# Side-chain changes in a minibinder against a Shewanella regulator-related protein

The target was a transcriptional regulator-related protein from Shewanella, possibly a single domain of it. Its site combined a largely hydrophobic stretch near the C-terminus with neighboring loops and a polar helical patch. All structures and outcomes below came from modelling and are plausible predictions, not experimental measurements.

Target sequence: MNAGVHSPVEHHPLGQGEMGHNPFIVAASAPIEKLMALYQQLGAHNLSLLDEVYADTVVFCDPMHRIEGLGPLKDYFANLYQNVSSIDFVFHRVMDDGKQAMLVWTMTFAHPKLAGGKPISVDGVSQIGYGDKVDFHRDYFDVGAMLYEHIPGLGALVRLVKNRAGK

Starting minibinder, 83 residues: SNLWWQQTAQILGAAITGPVTALIILVKDAPDKQEVLDEVEDGLDQIDEWVDENVPPSAVPAKRHLKEVLARQRRAVAEARRQ

A model of the two together, with the target as the first chain:
């Protein structure tokens, strides 16, 4: 158990008494901590904060987009935040090896034209590459959970596929 | 803004097209083919109604794109019925 309880626990007080899932969470490097802090405070009014986190040469991807460069990335976020009435991220797990990170999160957002404006939660993962700043960011998330529960007819089509393809 | 709807319309277009294409392939030789195609058309009709009710008139390119996707899927269903 000596390997399981490290003294004074650079990791945290009360490490011996905790029941957490430690194999997937390590102390994040400064660029990754800044990235997570950015997403917990970012909105339409403070997009200049992206400069502190992302390199000018960043490549940003999600299931629908590939964006190259910090300028276009700011435009992307400006458009996103103009159209949602709220957005919030909760980070569940961080895996960070000093050059890359994987962040597991839940995004909760509201849009007036989806679900009657009620909050929608979407689980996702971000693949991050970095040096002094983030130069690669790719989000993986369930587009179906974001969309098909909230558009009549679309869920039915997805269910028909699942039924015919064998579950 | 119109840009959000343009991006959303691309996503929705793909989300509609994929399942319809898959269903046409999956039911090609099925004894209940026409019943499944009826359900596909019902789903497309519901999506079409949602587009009319929720996509703002000012988002012209987005609405046009979604209507074109729906029309293409309806044509694909009609062709599948004849096979």
């Amino acid at each position: 158990m000596n390997a399981g309880v490290h003294s004074p626990v650079e990791h945290h007080p009360l490490g011996q008494g905790e029941m957490g899932h430690n194999p997937f969470i390590v102390a994040a490097s400064a660029p990754i901590e800044k990235l997570m802090a950015l997403y917990q405070q970012l909105g339409a009014h403070n997009l200049s904060l992206l400069d502190e986190v992302y390199a000018d040469t960043v490549v940003f991807c999600d299931p629908m987009h590939r964006i190259e460069g910090l300028g276009p990335l700011k435009d992307y976020f400006a458009n996103l935040y103009q159209n949602v009435s709220s957005i919030d991220f909760v980070f569940h797990r961080v895996m960070d090896d000093g050059k890359q990170a994987m962040l597991v999160w839940t995004m909760t957002f509201a849009h007036p034209k989806l679900a009657g404006g009620k909050p929608i939660s979407v689980d996702g993962v971000s693949q991050i590459g970095y040096g002094d700043k983030v130069d690669f960011h790719r989000d993986y998330f369930d587009v179906g959970a974001m969309l098909y529960e909230h558009i009549p007819g679309l869920g039915a089509l997805v269910r028909l596929v699942k039924n015919r393809a064998g579950k | 803004s119109n840009l959000w709807w343009q991006q959303t319309a691309q996503i929705l277009g793909a989300a509609i097209t994929g399942p319809v294409t898959a269903l046409i392939i999956l039911v090609k030789d099925a004894p209940d083919k026409q019943e499944v195609l009826d359900e596909v058309e019902d789903g497309l009709d519901q999506i079409d109604e949602w587009v009319d009710e929720n996509v703002p008139p000012s988002a012209v390119p987005a609405k046009r794109h979604l209507k074109e996707v729906l029309a293409r899927q309806r044509r694909a269903v009609a062709e599948a019925r004849r096979q």

In the starting model, binder helix 1 ran from target Asn79 and His111, past Met64 and Leu147, to Val161 and Arg164. Binder helix 2 lay along the target segment from Ile151 to Leu160. Every change was made in the binder, and each mutant was built from, and compared with, the best design so far.

## W4L, L12I and L23Y

Binder Trp4 hydrogen-bonded to the backbone of target Asn79 and rested against Asn83 and His111. Leu12 met target Leu147 and Ile151, while Leu23 met Leu160 and Val161. The mutant ranked lower and could not be placed reliably on the target. Altering several hydrophobic contacts together may have spoiled the fit, but no single change could be blamed.

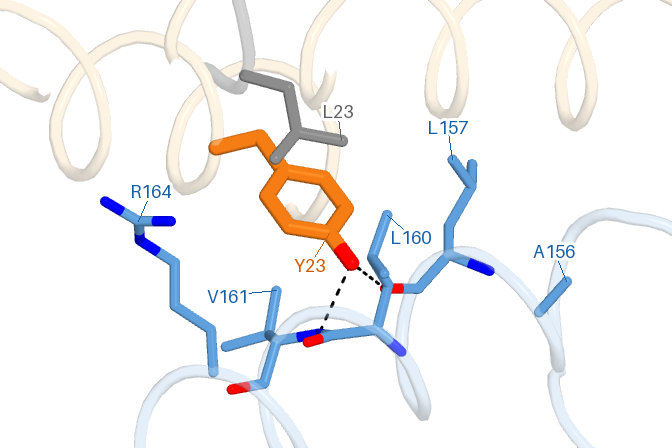
L23Y near target Leu157, Leu160 and Val161, with the old side chain gray, the new one orange and target residues blue. In every panel, a dashed line is a polar contact in that particular model; some don't hold up in repeat predictions, and the text doesn't count them.

## S1R and L3I

Binder Ser1 and Leu3 only grazed target Asn79. Replacing them left the ranking about level, although the mutant's position on the target was uncertain. These peripheral residues probably contributed little, and the starting design was retained.

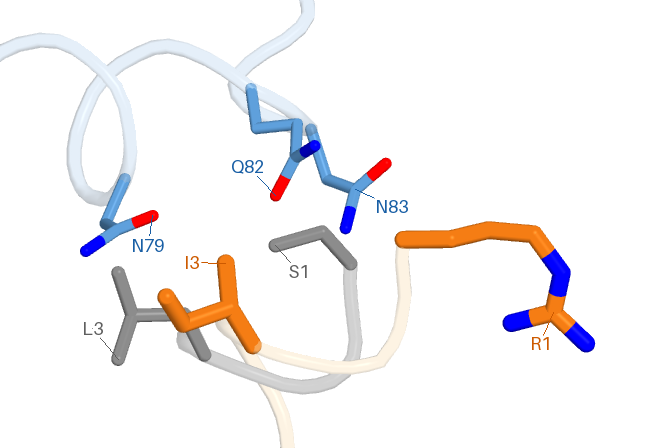
S1R and L3I beside target Asn79, Gln82 and Asn83.

## A30E and E39P

Binder Ala30, in a loop, lay at the fringe of target Arg164, and Glu39 in helix 2 leaned on target Leu160. The mutant ranked about the same and was not kept. Glu30 remained marginal to Arg164, with no salt bridge despite its opposite charge. Pro39 preserved the Leu160 contact, suggesting that this contact did not need an acidic group.

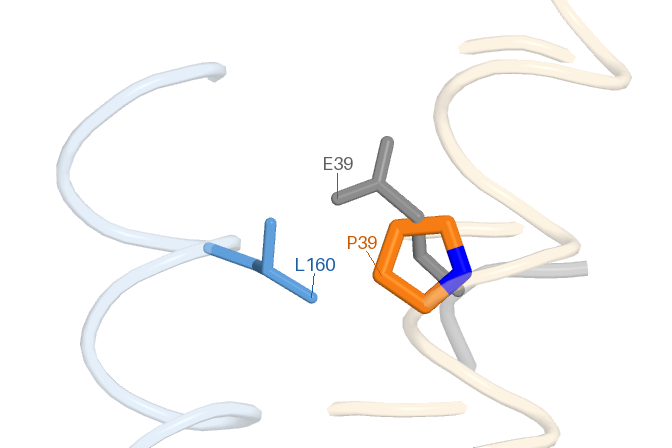
E39P next to target Leu160.

## W4Y, D32Y and W50L

Binder Trp4 contacted target Asn79, Asn83 and His111, loop residue Asp32 formed a salt bridge with Arg164, and Trp50 covered Ile151 and Pro152. This combination ranked lower and gave no dependable binding geometry. Tyrosine cannot form the salt bridge and leucine offers less surface than tryptophan, so either loss may have contributed.

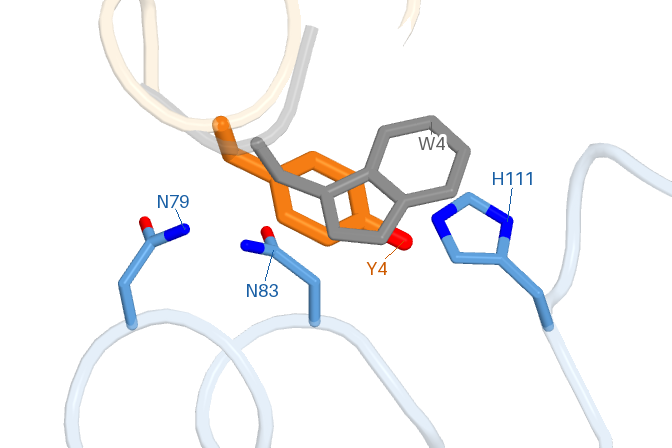
W4Y near target Asn79, Asn83 and His111, with the mutant superimposed on the earlier design's pose.

## A22M, V27W and Q46S

Binder Ala22 sat against target Val161, Val27 brushed Arg164, and Gln46 lay over Pro152 and Gly153. The result was a lower rank, with the placement unresolved. The larger helix 1 side chains may have crowded the target, or serine may have been too short to cover Pro152.

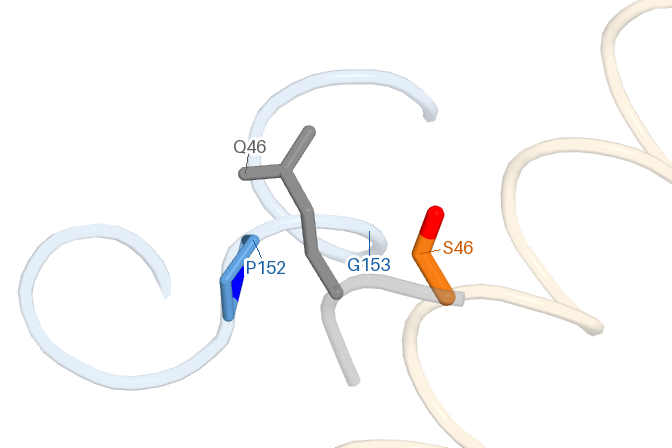
Q46S beside target Pro152 and Gly153.

## W4F, L23V and W50L

The binder residues replaced were Trp4, at target Asn79, Asn83 and His111; Leu23, at Leu160 and Val161; and Trp50, at Ile151 and Pro152. The mutant ranked lower, and the model did not settle on a pose. Every replacement was smaller than the original, which may together have removed too much hydrophobic surface.

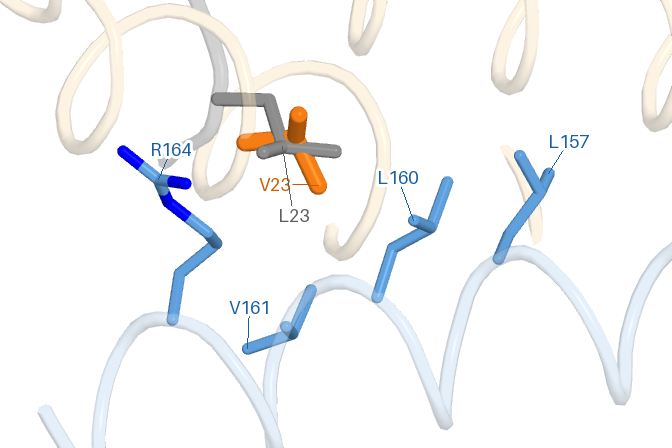
L23V near target Leu157, Leu160, Val161 and Arg164.

## S1Y, V20L and V40T

Binder Ser1 skimmed target Asn79 and Val20 skimmed Leu157, while Val40 pressed against Leu157 from helix 2. These changes lowered the ranking and left the complex poorly defined. One possible cause was the polar hydroxyl of Thr40 beside a hydrophobic target residue.

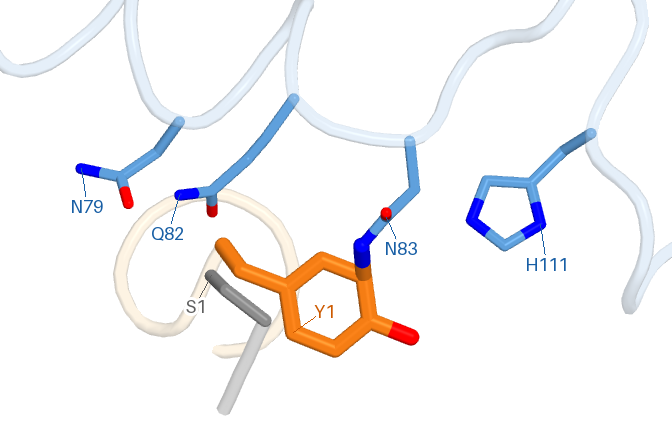
S1Y near target Asn79, Gln82, Asn83 and His111.

## Q7R, A15Q, I16F and L26F

In binder helix 1, Gln7 hydrogen-bonded to target Asn79, Ala15 and Ile16 lightly touched Leu154, and Leu26 rested on Arg164. The mutant fell below the starting design, with no trustworthy pose. All the new side chains were larger and may have kept the helix from seating.

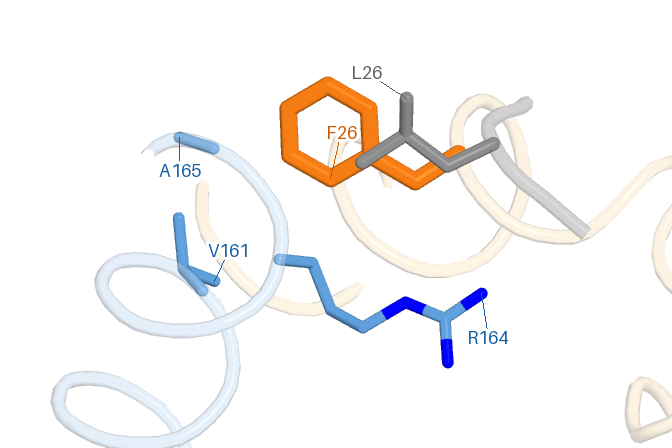
L26F beside target Val161, Arg164 and Ala165.

## I11A and V20I

Binder Ile11 lay against target Met64, and Val20 only just reached Leu157. This mutant ranked higher and became the best design so far. Ala11 still met Met64, while Ile20 made fuller contact with Leu157. Binder Gln7 gained a hydrogen bond to the backbone of target Arg66, Ile16 settled against Leu154, and Leu12 exchanged target Leu147 for Tyr148. Isoleucine's extra carbon plausibly filled space beside Leu157, though the spread of new contacts suggested that helix 1 had also shifted.

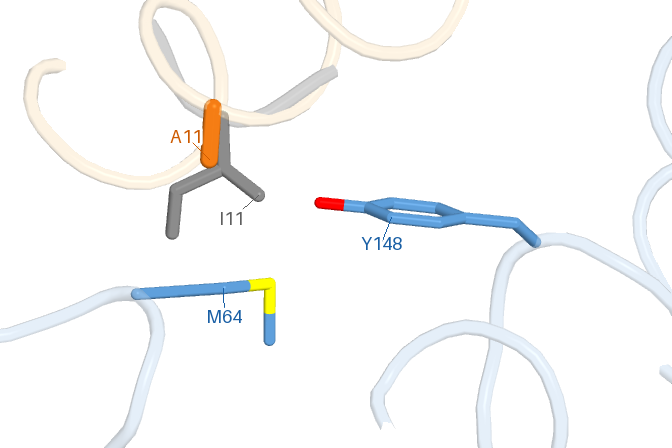
I11A near target Met64 and Tyr148, with the old binder superimposed on the new pose.

## S1Y, D32W, I47L and W50Y

Binder Ser1 had no consistent partner, Asp32 paired with target Arg164, Ile47 met Gly153 and Leu154, and Trp50 covered Ile151 and Pro152. The mutant ranked far lower and could not be positioned with confidence. As with D32Y, the salt bridge was no longer possible, but the changes in helix 2 could also have been responsible.

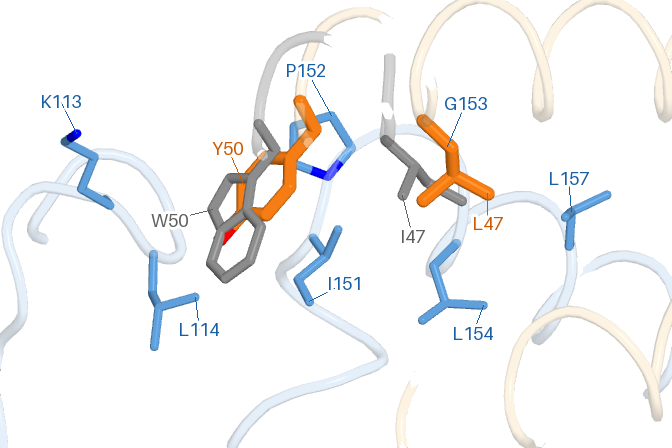
I47L and W50Y near target Lys113 and the segment from Ile151 to Leu154.

## A11L, A15Y, L26M and V40A

Binder Ala11 contacted target Met64, Ala15 contacted Tyr148, Leu26 lay along Arg164, and Val40 met Leu157. A lower rank followed, without a reliable pose. Like glutamine earlier, tyrosine may have been too large for position 15, and Ala40 may have left Leu157 less covered.

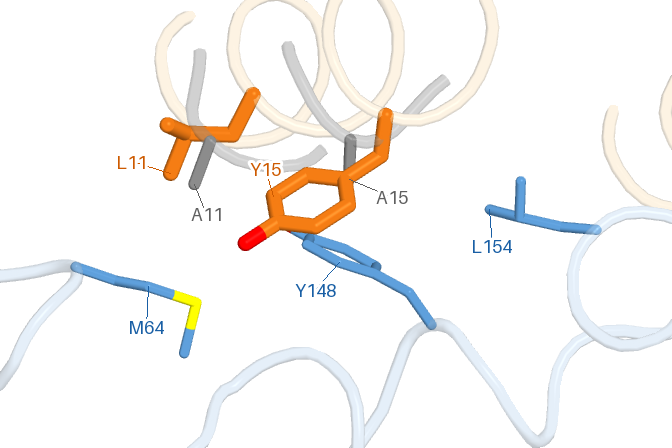
A15Y and A11L beside target Met64, Tyr148 and Leu154.

## P19H, G43A and W50Y

Binder Pro19 touched target Leu157, Gly43 hardly reached Gly153 and Leu157, and Trp50 lay over Ile151 and Pro152. The mutant ranked far higher, and all its changes were carried forward. His19 spanned Leu157, Val158 and Val161, and the methyl group of Ala43 fitted against Gly153 and Leu157. Tyr50 kept the tryptophan's contacts and added a hydrogen bond to the backbone of target Lys113. Binder Trp4 moved from target His65 and Tyr76 back to Asn83 and His111.

Besides filling space, replacing proline and glycine probably steadied both helices. Credit could not be divided, and W50Y had also appeared in a much lower-ranked mutant.

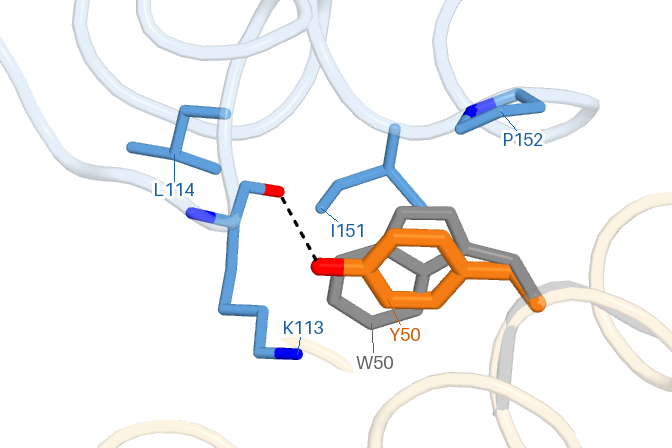
W50Y near target Lys113, Leu114, Ile151 and Pro152, with the old binder superimposed on the new pose.

## A11M, L23F and E39K

Binder Ala11 now only grazed target Met64 and Tyr148, Leu23 rested on Leu160 and Val161, and Glu39 on Leu160. The mutant ranked lower. Met11 reached Met64 and Phe23 added Leu157 to its partners, while Lys39 largely withdrew from Leu160. The added contacts did not explain the drop. Possibly the ring fitted poorly, or lysine's positive charge was unfavorable near target Arg164.

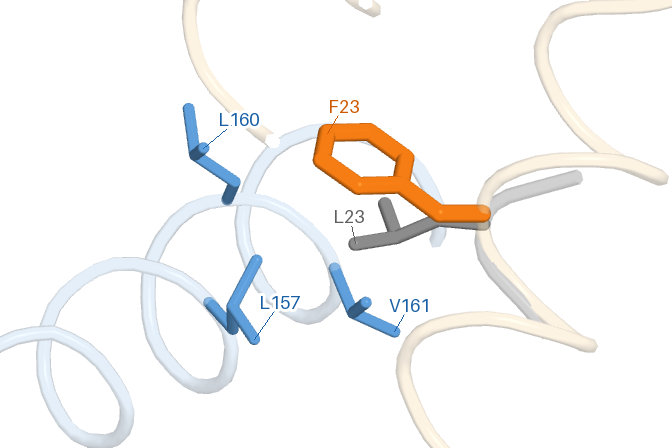
L23F against target Leu157, Leu160 and Val161.

## Q7L, L23Y, L26R and V27Y

Binder Gln7 lightly touched target His65 and Asn79, Leu23 met Leu160 and Val161, Leu26 brushed Arg164 and Ala165, and Val27 rested on Arg164. The ranking fell sharply, and no dependable pose emerged. Arg26 may have repelled target Arg164, and the tyrosines may have crowded that end of the site.

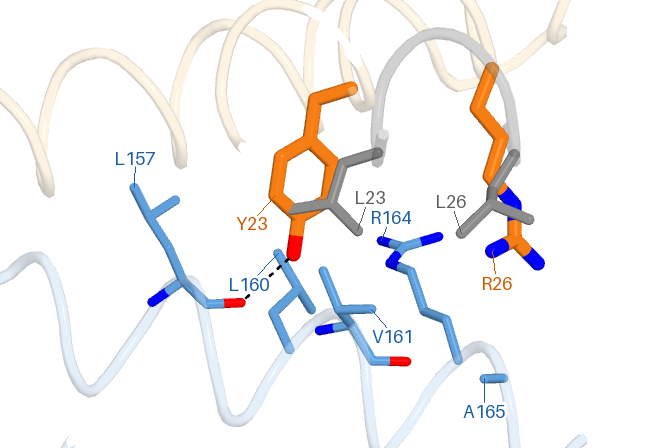
L23Y and L26R near target Leu160, Val161, Arg164 and Ala165.

## Q7M, V36L and N54A

Binder Gln7 was marginal to target His65 and Asn79, as Val36 was to Arg164, while Asn54 lay against Lys113. This set ranked lower. Met7 nevertheless contacted His65, Leu36 reached Leu160 and Arg164, and Ala54 stayed on Lys113. The contacts offered no clear explanation, although the loss of polar amides at the interface edge may have mattered.

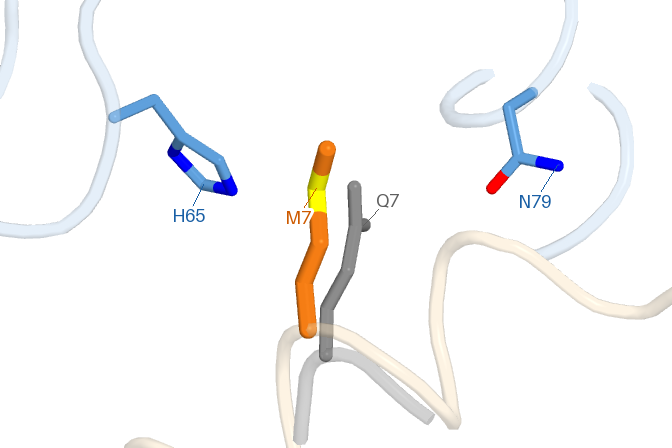
Q7M beside target His65 and Asn79.

## W4F, W5F, A11I and Q46E

Binder Trp4 contacted target Asn83 and His111, Trp5 met Lys113, Ala11 skimmed Met64 and Tyr148, and Gln46 lay on Gly153. The mutant ranked higher and replaced the best design so far. Phe4 nestled among His111, Lys113, Leu114 and Leu147, and Phe5 stayed on Lys113. Ile11, the original residue, restored firm contact with Met64, and Glu46 covered both Pro152 and Gly153. Binder His19 also gained target Tyr148.

The smaller ring at position 4 may have reached a more hydrophobic niche. Its value probably depended on the surrounding residues, since W4F had earlier ranked lower alongside L23V and W50L.

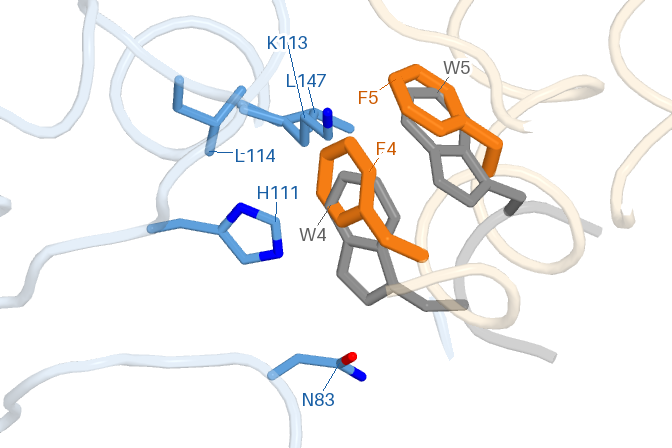
W4F and W5F near target His111, Lys113, Leu114 and Leu147.

## Q6P, L23V and E35D

Binder Gln6 and Glu35 had no lasting target contacts, whereas Leu23 met Leu160 and Val161. The changes produced a lower rank. Pro6 and Asp35 stayed off the target, and Val23 only grazed Leu157, Leu160 and Val161. Binder Phe4 lost target His111, Lys113 and Leu114, despite gains elsewhere that included a hydrogen bond from Glu46 to the backbone of target Gly153. Valine was probably too short, and proline may have distorted helix 1 near Phe4.

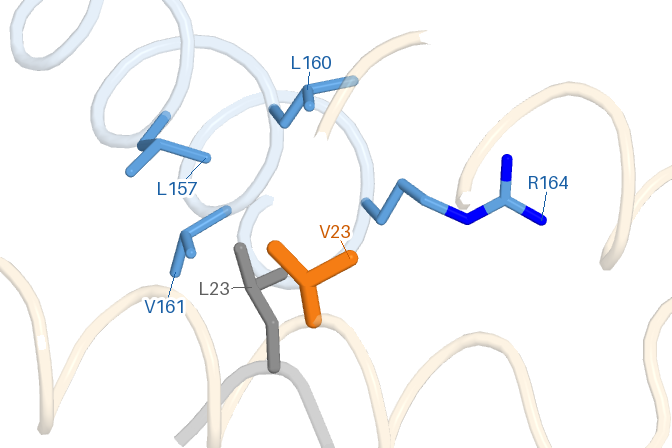
L23V beside target Leu157, Leu160, Val161 and Arg164.

## T8Y and L12I

Binder Thr8 touched target Leu147, and Leu12 touched Leu147 and Tyr148. The ranking was essentially unchanged, and the mutant was not adopted. Tyr8 kept Leu147, reached Met64 and His65, and hydrogen-bonded to His65, while Ile12 moved over to Ile151. The gains at position 8 may have offset losses at position 12.

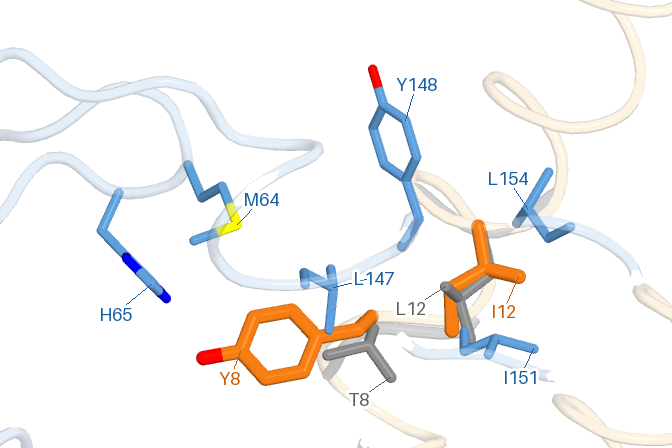
L12I and T8Y near target Met64, His65, Leu147, Tyr148 and Ile151.

## The best design and what the target favors

The best design overall was the W4F, W5F, A11I and Q46E mutant. It ranked far higher than the start and had a confidently predicted interface. Its net changes were W4F, W5F, P19H, V20I, G43A, Q46E and W50Y.

Final sequence: SNLFFQQTAQILGAAITGHITALIILVKDAPDKQEVLDEVEDALDEIDEYVDENVPPSAVPAKRHLKEVLARQRRAVAEARRQ

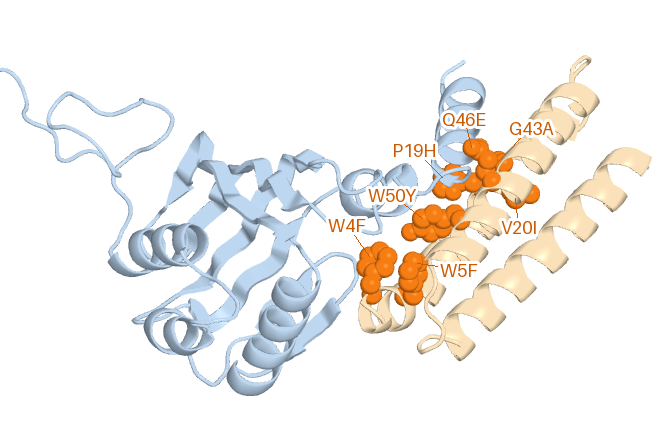
The whole final complex, with the target pale blue, the binder pale orange and side chains differing from the start as orange spheres.

The predictions favored close, mostly hydrophobic coverage of the target from Leu147 to Val161, although no change was tested alone. Target Leu157 was central, surrounded by binder His19, Ile20, Val40 and Ala43. Binder Leu12, Ala15, Ile16 and Ile47 covered the patch around target Tyr148 and Leu154. Leucine suited position 23, facing target Leu160 and Val161, as every mutant with valine or an aromatic residue there ranked lower.

At one end, the models favored aromatic residues near target Lys113: Phe4, Phe5 and Tyr50, whose hydroxyl could reach the target backbone. Binder Gln7 supplied a hydrogen bond to target Asn79, and position 11 accepted alanine or isoleucine against Met64. At the other end, they favored an acidic Asp32 paired with target Arg164.

The predictions argued against bulky residues at binder positions 15 and 27, smaller or polar ones at 40, leucine at 50, proline near the start of helix 1, and added positive charge or loss of the salt bridge near target Arg164. Extra contacts alone did not ensure a higher rank.